# Designing a nanobody against a Peptostreptococcus DUF1659 protein

The target is a DUF1659 domain-containing protein from Peptostreptococcus, possibly just one domain of it: MAAIEKTSLKLRLENGVDKNNKKKYATVVVNRINPQVGVEDLQAIGRAVAGLQTLNLVDMSRVETKAI

The starting binder is a nanobody (VHH): EVQLVESGGGLVQPGGSLTLSCAASGFTISKYITAWYRQAPGKKRELVAGILSIGALMYMDSVKGRFTISRDNAKNSVYLQMNSLRAEDTAVYYCATNYNSSGYYARPNYDELLWGQGTLVTVSS

Predicted structure:
């Protein structure tokens, strides 16, 4: 397993609809997360970020940067 | 009294830079999440960037790479460095924190955030 250098959390939020009634999305990226963080702590961070705004959270994903 | 005061707004050319400050008084800002929001005329107030009590940084994708949030605990302040400014960045910028209470221990609640009064940023040639 390559060493994980950076861990980020990406949140996708519903941001209204376009002129064709297709959903629009906005993305929030959380950086400087401890690479050793567990799933429960990541979910807590995601919930905190979701609570800072009123858009509906669609999904969250972990993004890792690894040395090769 | 517990308050947040934004400063640093002004008129700047496209491509220019500004540093916004959010000074807290009456509480220790680093114990809480602090976030910057902006509201352009006719638009809803939107999250721009934030810093969690644990030091993690968050950015909306539209400003990532151009804006940098930071915290100076000795000055009890949070800053937003805005670079490569564009006309669409024109807005009143607000800082907010989850100091206001009962949501702090579980997670912040947008409806209970403590807000500053705002500082106007205008990006125009």
């Amino acid at each position: 397993m390559a060493a994980i250098e950076k861990t980020s959390l990406k949140l996708r939020l519903e941001n209204g609809v376009d002129k064709n009634n297709k959903k629009k999305y906005a993305t929030v990226v959380v950086n400087r997360i401890n690479p050793q963080v567990g799933v429960e702590d990541l979910q807590a961070i995601g919930r905190a970020v979701a609570g800072l705004q009123t858009l509906n959270l669609v999904d969250m994903s972990r993004v890792e940067t690894k040395a090769i | 009294e517990v308050q947040l005061v934004e400063s640093g707004g002004g008129l700047v050319q496209p491509g220019g830079s500004l540093t916004l400050s959010c000074a807290a008084s009456g509480f220790t800002i680093s114990k809480y999440i602090t976030a910057w929001y902006r509201q352009a005329p006719g638009k809803k107030r939107e999250l721009v960037a934030g810093i969690l009590s644990i030091g993690a940084l968050m950015y909306m994708d539209s400003v990532k790479g151009r804006f940098t949030i930071s915290r100076d605990n000795a000055k009890n302040s949070v800053y937003l460095q805005m670079n490569s400014l564009r006309a669409e960045d024109t807005a009143v910028y607000y800082c907010a924190t989850n100091y206001n209470s009962s949501g702090y221990y579980a997670r912040p609640n947008y409806d209970e955030l403590l807000w500053g009064q705002g500082t106007l940023v205008t990006v125009s040639s």

Residues are numbered sequentially along each chain, not by an antibody scheme. Every structure and every change in binding here is a computed prediction, unconfirmed by measurement.

The site on the target combines a strand, A26 to N31, with a helix face from D41 to L52 and the adjoining loops. The binder's L57, Y59 and D61, in CDR2 and the framework after it, pair backbone to backbone with target N31, V29 and T27. Side chains from the CDRs and framework gather around target L52. Each candidate is made from the best design so far and compared with it.

## P108L

P108, in the binder's CDR3, rests against target A48 and L52. Is the P108L variant predicted to be a stronger binder than the starting design, or a weaker one?

A weaker one. Leucine touches the same residues, and binder Y105 gains contact with target A44, so the contacts do not explain the loss. Proline may help shape the loop, and it stays.

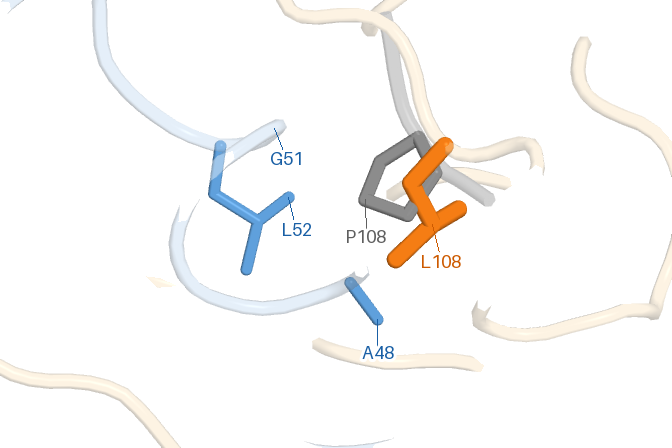
P108L beside target A48, G51 and L52, with the old side chain gray, the new one orange and target residues blue. Dashes in these pictures mark polar contacts in a single prediction; the discussion ignores those that don't recur across predictions.

## I33Y + Y110D + L113V

Binder I33, in CDR1, lies against target L52, which L113 of CDR3 only grazes. Binder Y110 covers target L52, Q53 and T54 and makes a backbone hydrogen bond to target G51. True or false: this candidate is expected to favor binding?

False; predicted binding is far worse, and no reliable complex emerges. A charge beside target L52 or crowding by the new tyrosine could be responsible, but the effects cannot be separated.

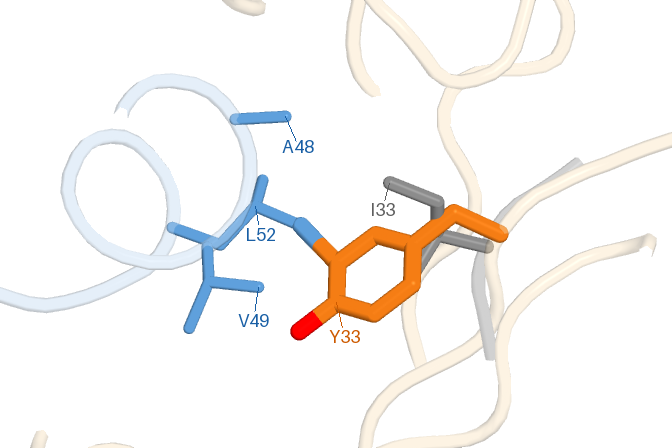
I33Y with target A48, V49 and L52.

## A56T

A56 in CDR2 lightly brushes target V30, N31, R32 and I33. Does threonine here leave the predicted affinity intact?

No, it drops, and the binder cannot be placed with confidence. Threonine branches close to the backbone and adds a hydroxyl, either of which may fit poorly beside the paired strands.

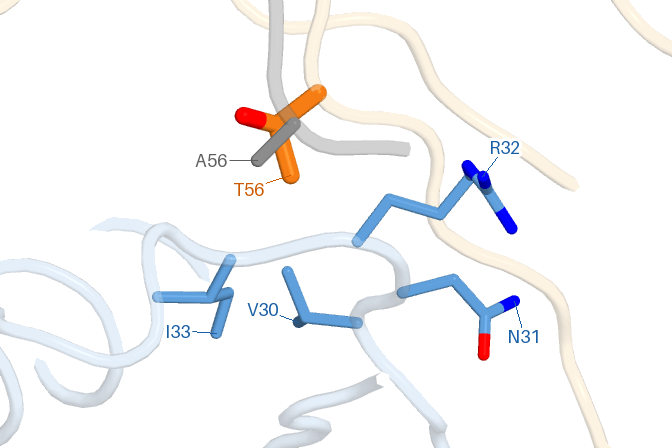
A56T with target V30, N31, R32 and I33.

## L57W

L57 in CDR2 bonds through its backbone to target N31 and leans on target R32. Is the nanobody modelled to bind better with tryptophan here?

No, worse. The new contacts are uncertain. A larger side chain adds nothing directly to a backbone bond, and the rigid ring may be awkward beside target R32.

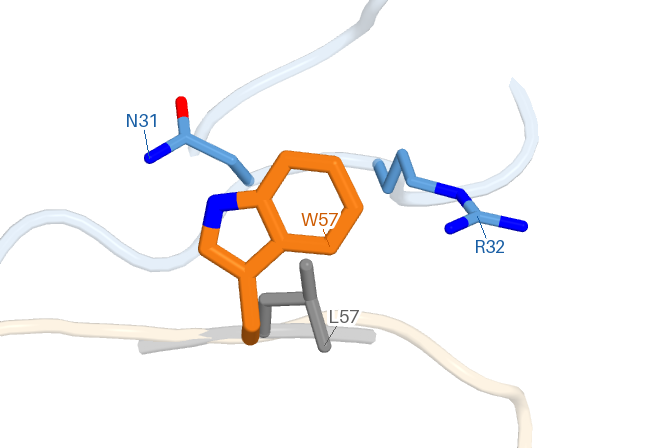
L57W with target N31 and R32.

## M58L + R107Q + L113F

M58 in CDR2 spans strand and helix, touching target V30, V49 and L52. In CDR3, R107 has no steady partner and L113 skims target L52. Should we expect a stronger binder from these mutations, or a weaker one?

A far weaker one, by prediction, with no dependable binding geometry. Branched leucine or bulky phenylalanine might disturb the fit around target L52, though neither is tested alone.

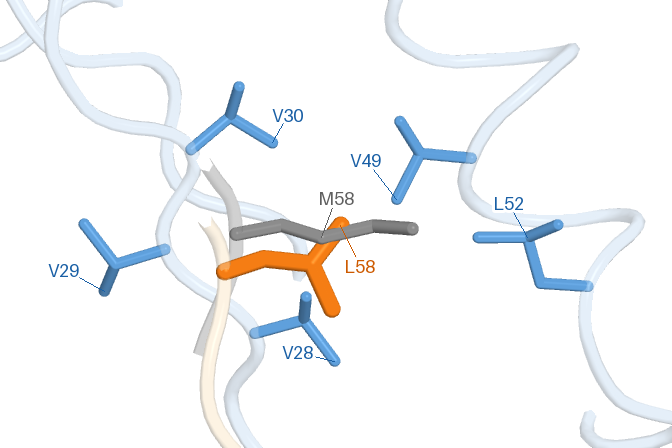
M58L with target V28, V29, V30, V49 and L52.

## M58Q + Y59S + Y110F

Binder M58 sits among target V30, V49 and L52, Y59 pairs with the backbone of target V29, and Y110 lies over target G51 to T54. True or false: these replacements are predicted to favor binding?

False; they are predicted to disfavor it greatly, and the complex is unresolved. Glutamine brings a polar amide to a greasy patch, and serine supports a strand less well than tyrosine. Both are plausible causes, as is losing the hydroxyl of binder Y110.

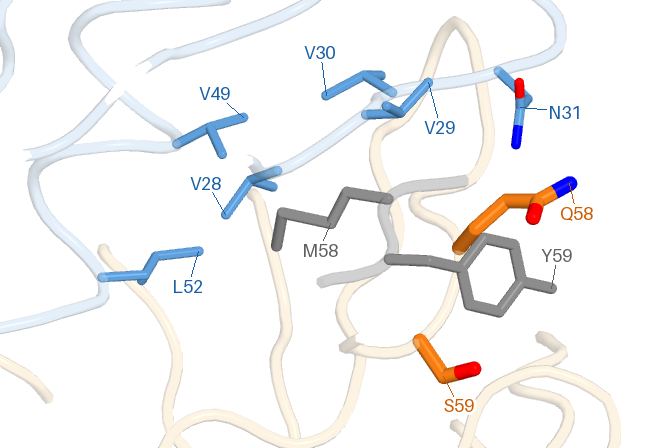
M58Q + Y59S with target V28, V29, V30, N31, V49 and L52.

## P108F

Binder P108 meets the helix at target A48 and L52. Does phenylalanine in its place preserve the computed affinity?

No, it falls steeply, leaving no trustworthy arrangement to inspect. With leucine worse and phenylalanine far worse, this spot appears ill suited to large hydrophobic side chains, even though it faces a hydrophobic surface.

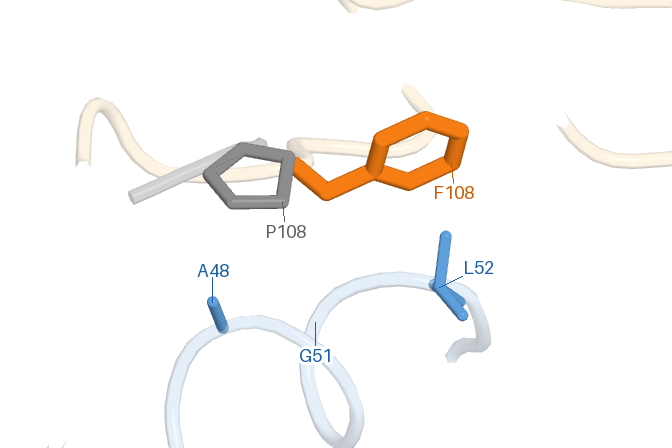
P108F with target A48, G51 and L52.

## L52W + I54L + L57W

The binder's own L52 and I54, in CDR2, both contact target I45, while its L57 meets target N31 and R32. Is this candidate predicted to bind better?

No, worse, and its placement is uncertain. L57W is already unfavorable alone, so the result says little about the other two mutations.

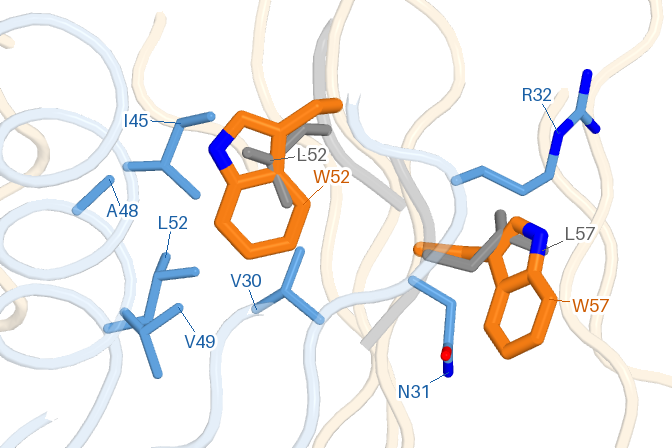
L52W + L57W with target V30, N31, R32, I45, A48, V49 and L52.

## L57I + R107Y + Y110R

Binder L57 lies by target N31 and R32, R107 makes no lasting contact, and Y110 covers the end of the target helix. Which does the prediction give for this candidate, a stronger binder or a weaker one?

A weaker one, without a clear bound structure. Arginine may be a poor substitute for an aromatic ring over target L52, although the other mutations could contribute. The starting design is still the best design so far.

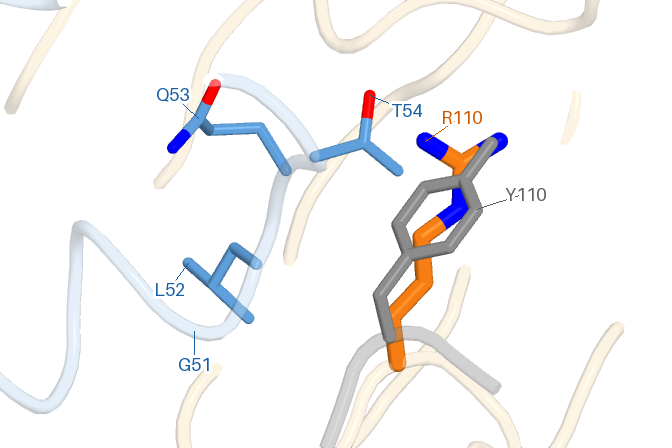
Y110R with target G51, L52, Q53 and T54.

## E112K

E112 in CDR3 has no steady contact with the target, and lysine reverses its charge. True or false: E112K is expected to favor binding?

True. K112 finds no steady partner either, so direct contacts do not explain the predicted gain. Longer-range electrostatics or a shift in the loop's preferred shape might. This becomes the best design so far, and E112K is carried forward.

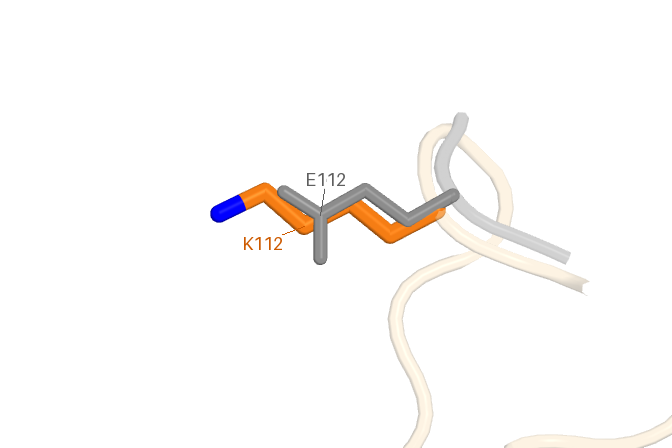
E112K, with no target residue near enough to draw.

## G55T + A56D + P108Y

In CDR2, G55 grazes target R32 and A56 brushes target V30 to I33. Binder P108 sits on target A48 and L52. Does the modelled affinity survive these three mutations?

No, it drops sharply, and the contacts cannot be read reliably. Tyrosine at 108 recalls the unfavorable phenylalanine, but losing a flexible glycine or adding a charge at 56 could also hurt.

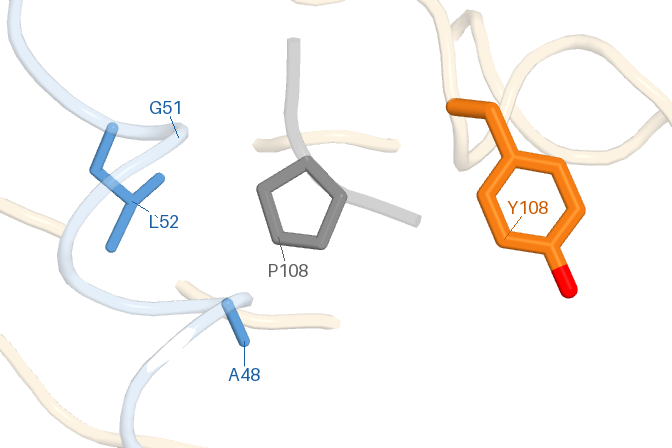
P108Y laid onto the earlier design's pose, with target A48, G51 and L52.

## L52D + L57V + Y110R

Binder L52 now only just reaches target I45. Binder L57 still meets target N31 and R32, and Y110 still covers target G51 to T54. Is binding computed to improve with this candidate?

No, it is far worse, with no convincing complex. Aspartate near the hydrophobic helix face may be costly, because a charge resists losing its surrounding water. Y110R appears in another loss, again in company.

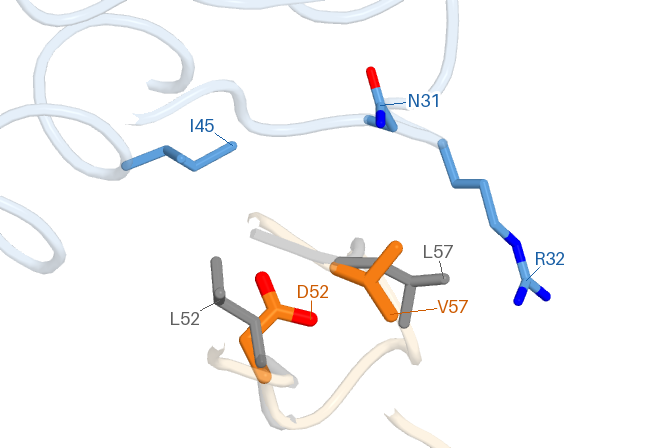
L52D + L57V laid onto the earlier design's pose, with target N31, R32 and I45.

## L57E

Binder L57 pairs with the backbone of target N31 and rests on the positively charged target R32. Does glutamate make a stronger predicted binder, or a weaker one?

Neither; it is predicted to bind about equally. E57 keeps the backbone bond but loses the packing on target R32 and forms no salt bridge, while binder M58 gains contact with target V28. The leucine side chain seems dispensable, but the best design so far is unchanged.

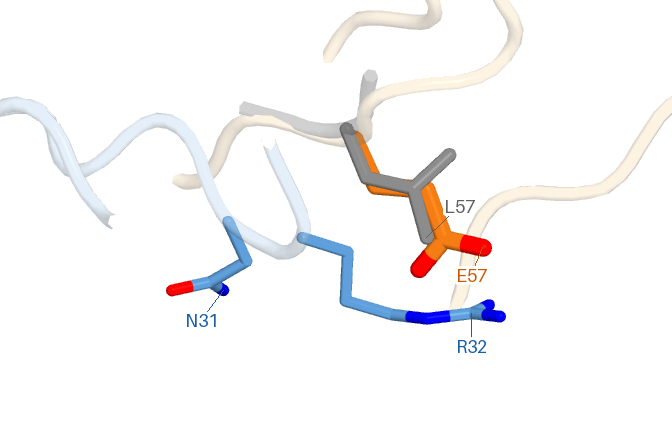
L57E with target N31 and R32.

## L57I + N109G + Y110G

Binder L57 adjoins target N31 and R32. In CDR3, N109 skims target G51, and Y110 bonds to that glycine while covering target L52, Q53 and T54. True or false: this candidate should favor binding in the model?

False; predicted binding is much poorer, and the binder has no well-defined position. Adjacent glycines probably loosen the loop as well as removing the aromatic cover, though the share due to L57I is unknown.

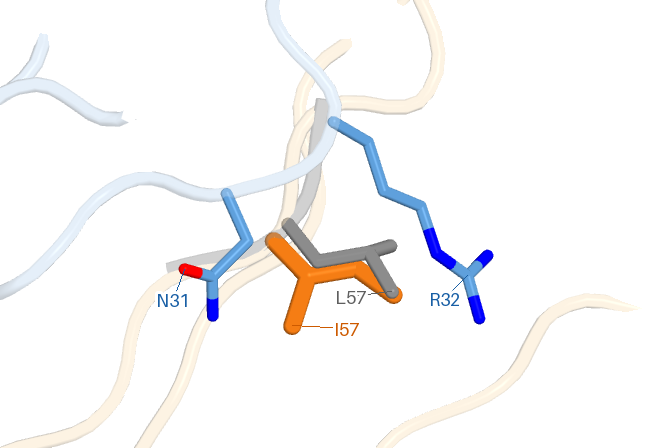
L57I with target N31 and R32.

## A56W + M58L + R107D

Binder A56 lightly touches target V30 to I33, and M58 contacts target V30, V49 and L52. Binder R107 now sits near the like charge of target R47. Do these mutations leave the expected affinity intact?

No, it drops a long way, despite attractive contacts. W56 reaches target V30, I33, V37, D41 and I45, D107 forms a salt bridge with target R47, and binder P108 adds target G51. However, L58 touches target V28 and V30 without reaching the helix, and binder D61 loses its hydrogen bond to the backbone of target T27. The tryptophan may wedge the strand pairing out of position, but that is only an inference.

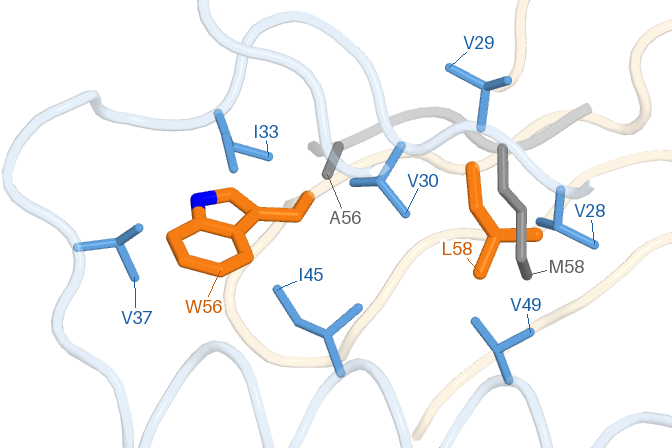
A56W + M58L with target V28, V29, V30, I33, V37, I45 and V49.

## P108N

Binder P108, against target A48 and L52, becomes a small polar asparagine. Is the nanobody predicted to bind better?

No, about the same. N108 still touches target L52 and hydrogen-bonds to the backbone of target A48, while binder Y105 gains target A44 and I45. Compact size and the new bond may offset the loss of proline. With no gain, P108 stays.

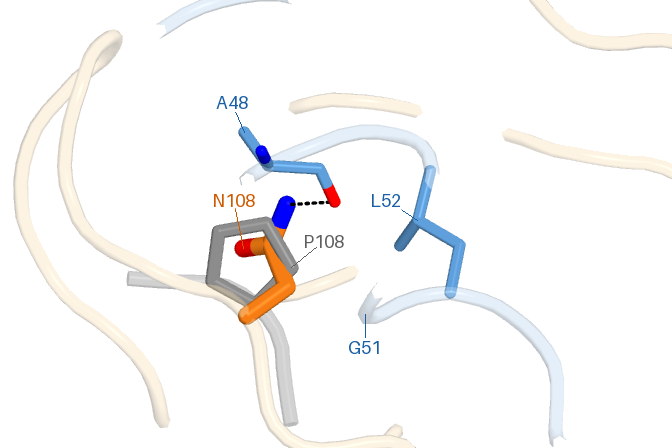
P108N with target A48, G51 and L52.

## Y104P

Y104 in CDR3 makes no consistent contact with the target. Is the proline variant modelled as a stronger binder or a weaker one?

A weaker one. P104 has no steady contact either, yet the interface shifts: binder M58 gains target V28, binder P108 gains target G51, and binder D61 loses its bond to the backbone of target T27. Proline's restricted backbone may reshape CDR3 and alter how the whole nanobody sits.

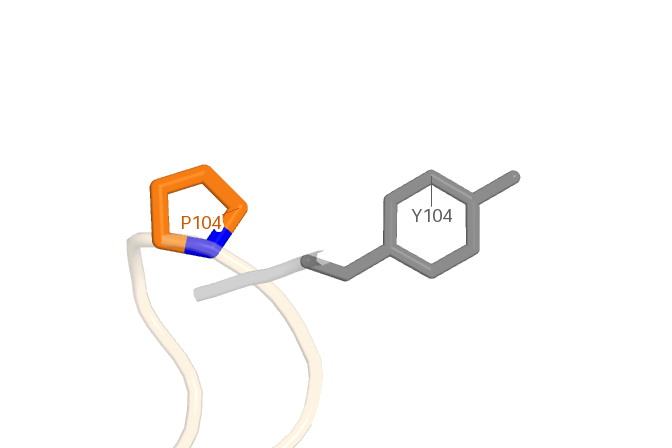
Y104P, with the old binder laid onto the new pose and no target residue near enough to draw.

## I33E + P108V + L113I

Binder I33 and P108 both press on target L52, with P108 also on target A48. Binder L113 grazes the same leucine. True or false: this candidate is computed to favor binding?

False; predicted binding is far weaker, and no credible complex is found. A glutamate against target L52 is a likely liability, although losing the proline may matter too.

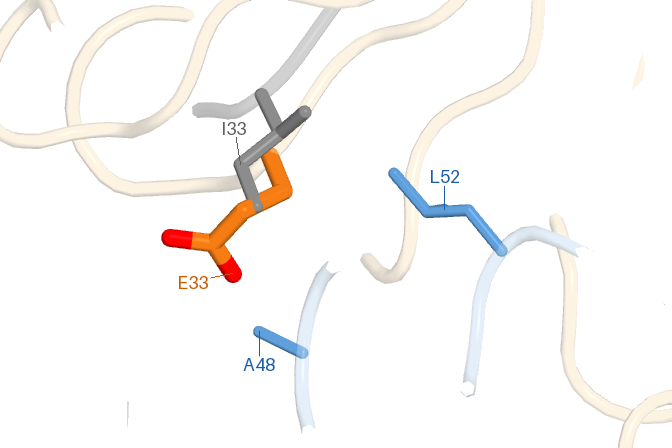
I33E with target A48 and L52.

## L57E + M58A + S101A

Binder L57 meets target N31 and R32, M58 touches target V30, V49 and L52, and S101 in CDR3 has no steady partner. Does this candidate leave the predicted affinity where it is?

No, it actually increases. E57 keeps the backbone bond to target N31 and now both lies against target R32 and forms a salt bridge with it. A58 retains only target V49, while binder L47 gains target L52 and binder K64 gains target V29.

L57E alone is neutral, so the gain seems to need at least one of its companions. The small alanine at 58 may let the surfaces settle closer and the salt bridge form, but a role for S101A cannot be excluded. All three mutations are kept.

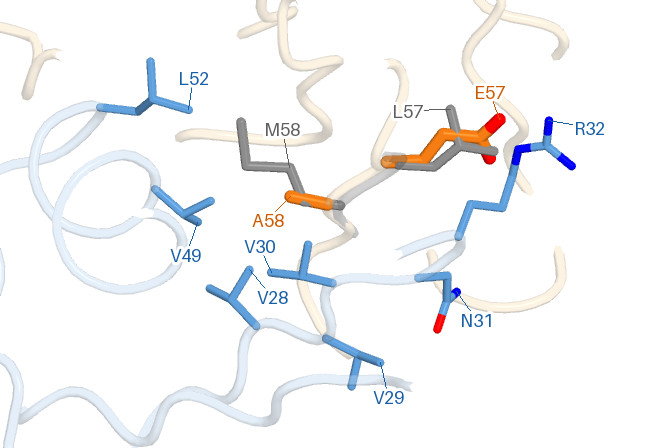
L57E + M58A with target V28, V29, V30, N31, R32, V49 and L52.

## The resulting design

The best design overall carries L57E + M58A + S101A + E112K: EVQLVESGGGLVQPGGSLTLSCAASGFTISKYITAWYRQAPGKKRELVAGILSIGAEAYMDSVKGRFTISRDNAKNSVYLQMNSLRAEDTAVYYCATNYNASGYYARPNYDKLLWGQGTLVTVSS

It is predicted to bind far better than the starting nanobody, with moderate confidence in the modelled interface.

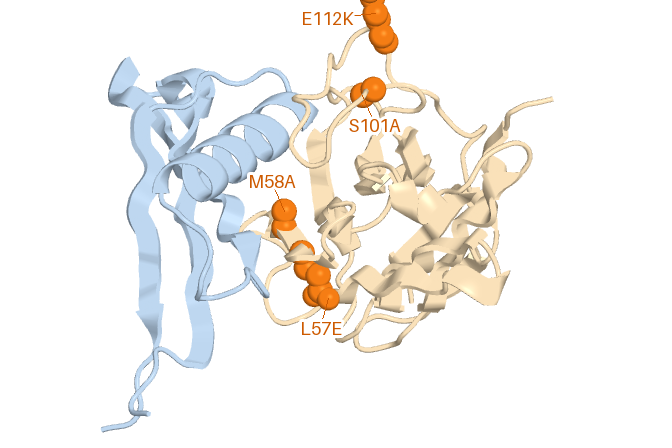
The final complex, with the target pale blue, the binder pale orange and side chains that differ from the start as orange spheres.

## What does this target want from a binder?

Along the strand, the predictions favor backbone pairing from binder positions 57, 59 and 61 to target N31, V29 and T27. Both candidates seen to lose the bond to target T27 fare worse, despite new contacts elsewhere. The favored combination has glutamate at 57 facing target R32 and a small alanine at 58 facing target V49, together with alanine at 101. Lysine at 112 also helps, for reasons the contacts do not reveal.

On the helix, the favored design surrounds target L52 with hydrophobic and aromatic side chains: binder I33, A35, Y37, L47, P108 and Y110, with Y37 also hydrogen-bonding to that leucine's backbone. Binder L52, I54 and Y105 cover target I45. Position 108 does best with a compact residue, proline or asparagine.

The predictions argue against leucine or phenylalanine at binder position 108, threonine at 56, tryptophan at 57 and proline at 104. Less directly, because the evidence comes from combined mutations, they discourage charges at binder positions 33, 52 and 110, and stripping the aromatic ring from 110. They favor keeping the strand paired and the helix covered over simply adding contacts.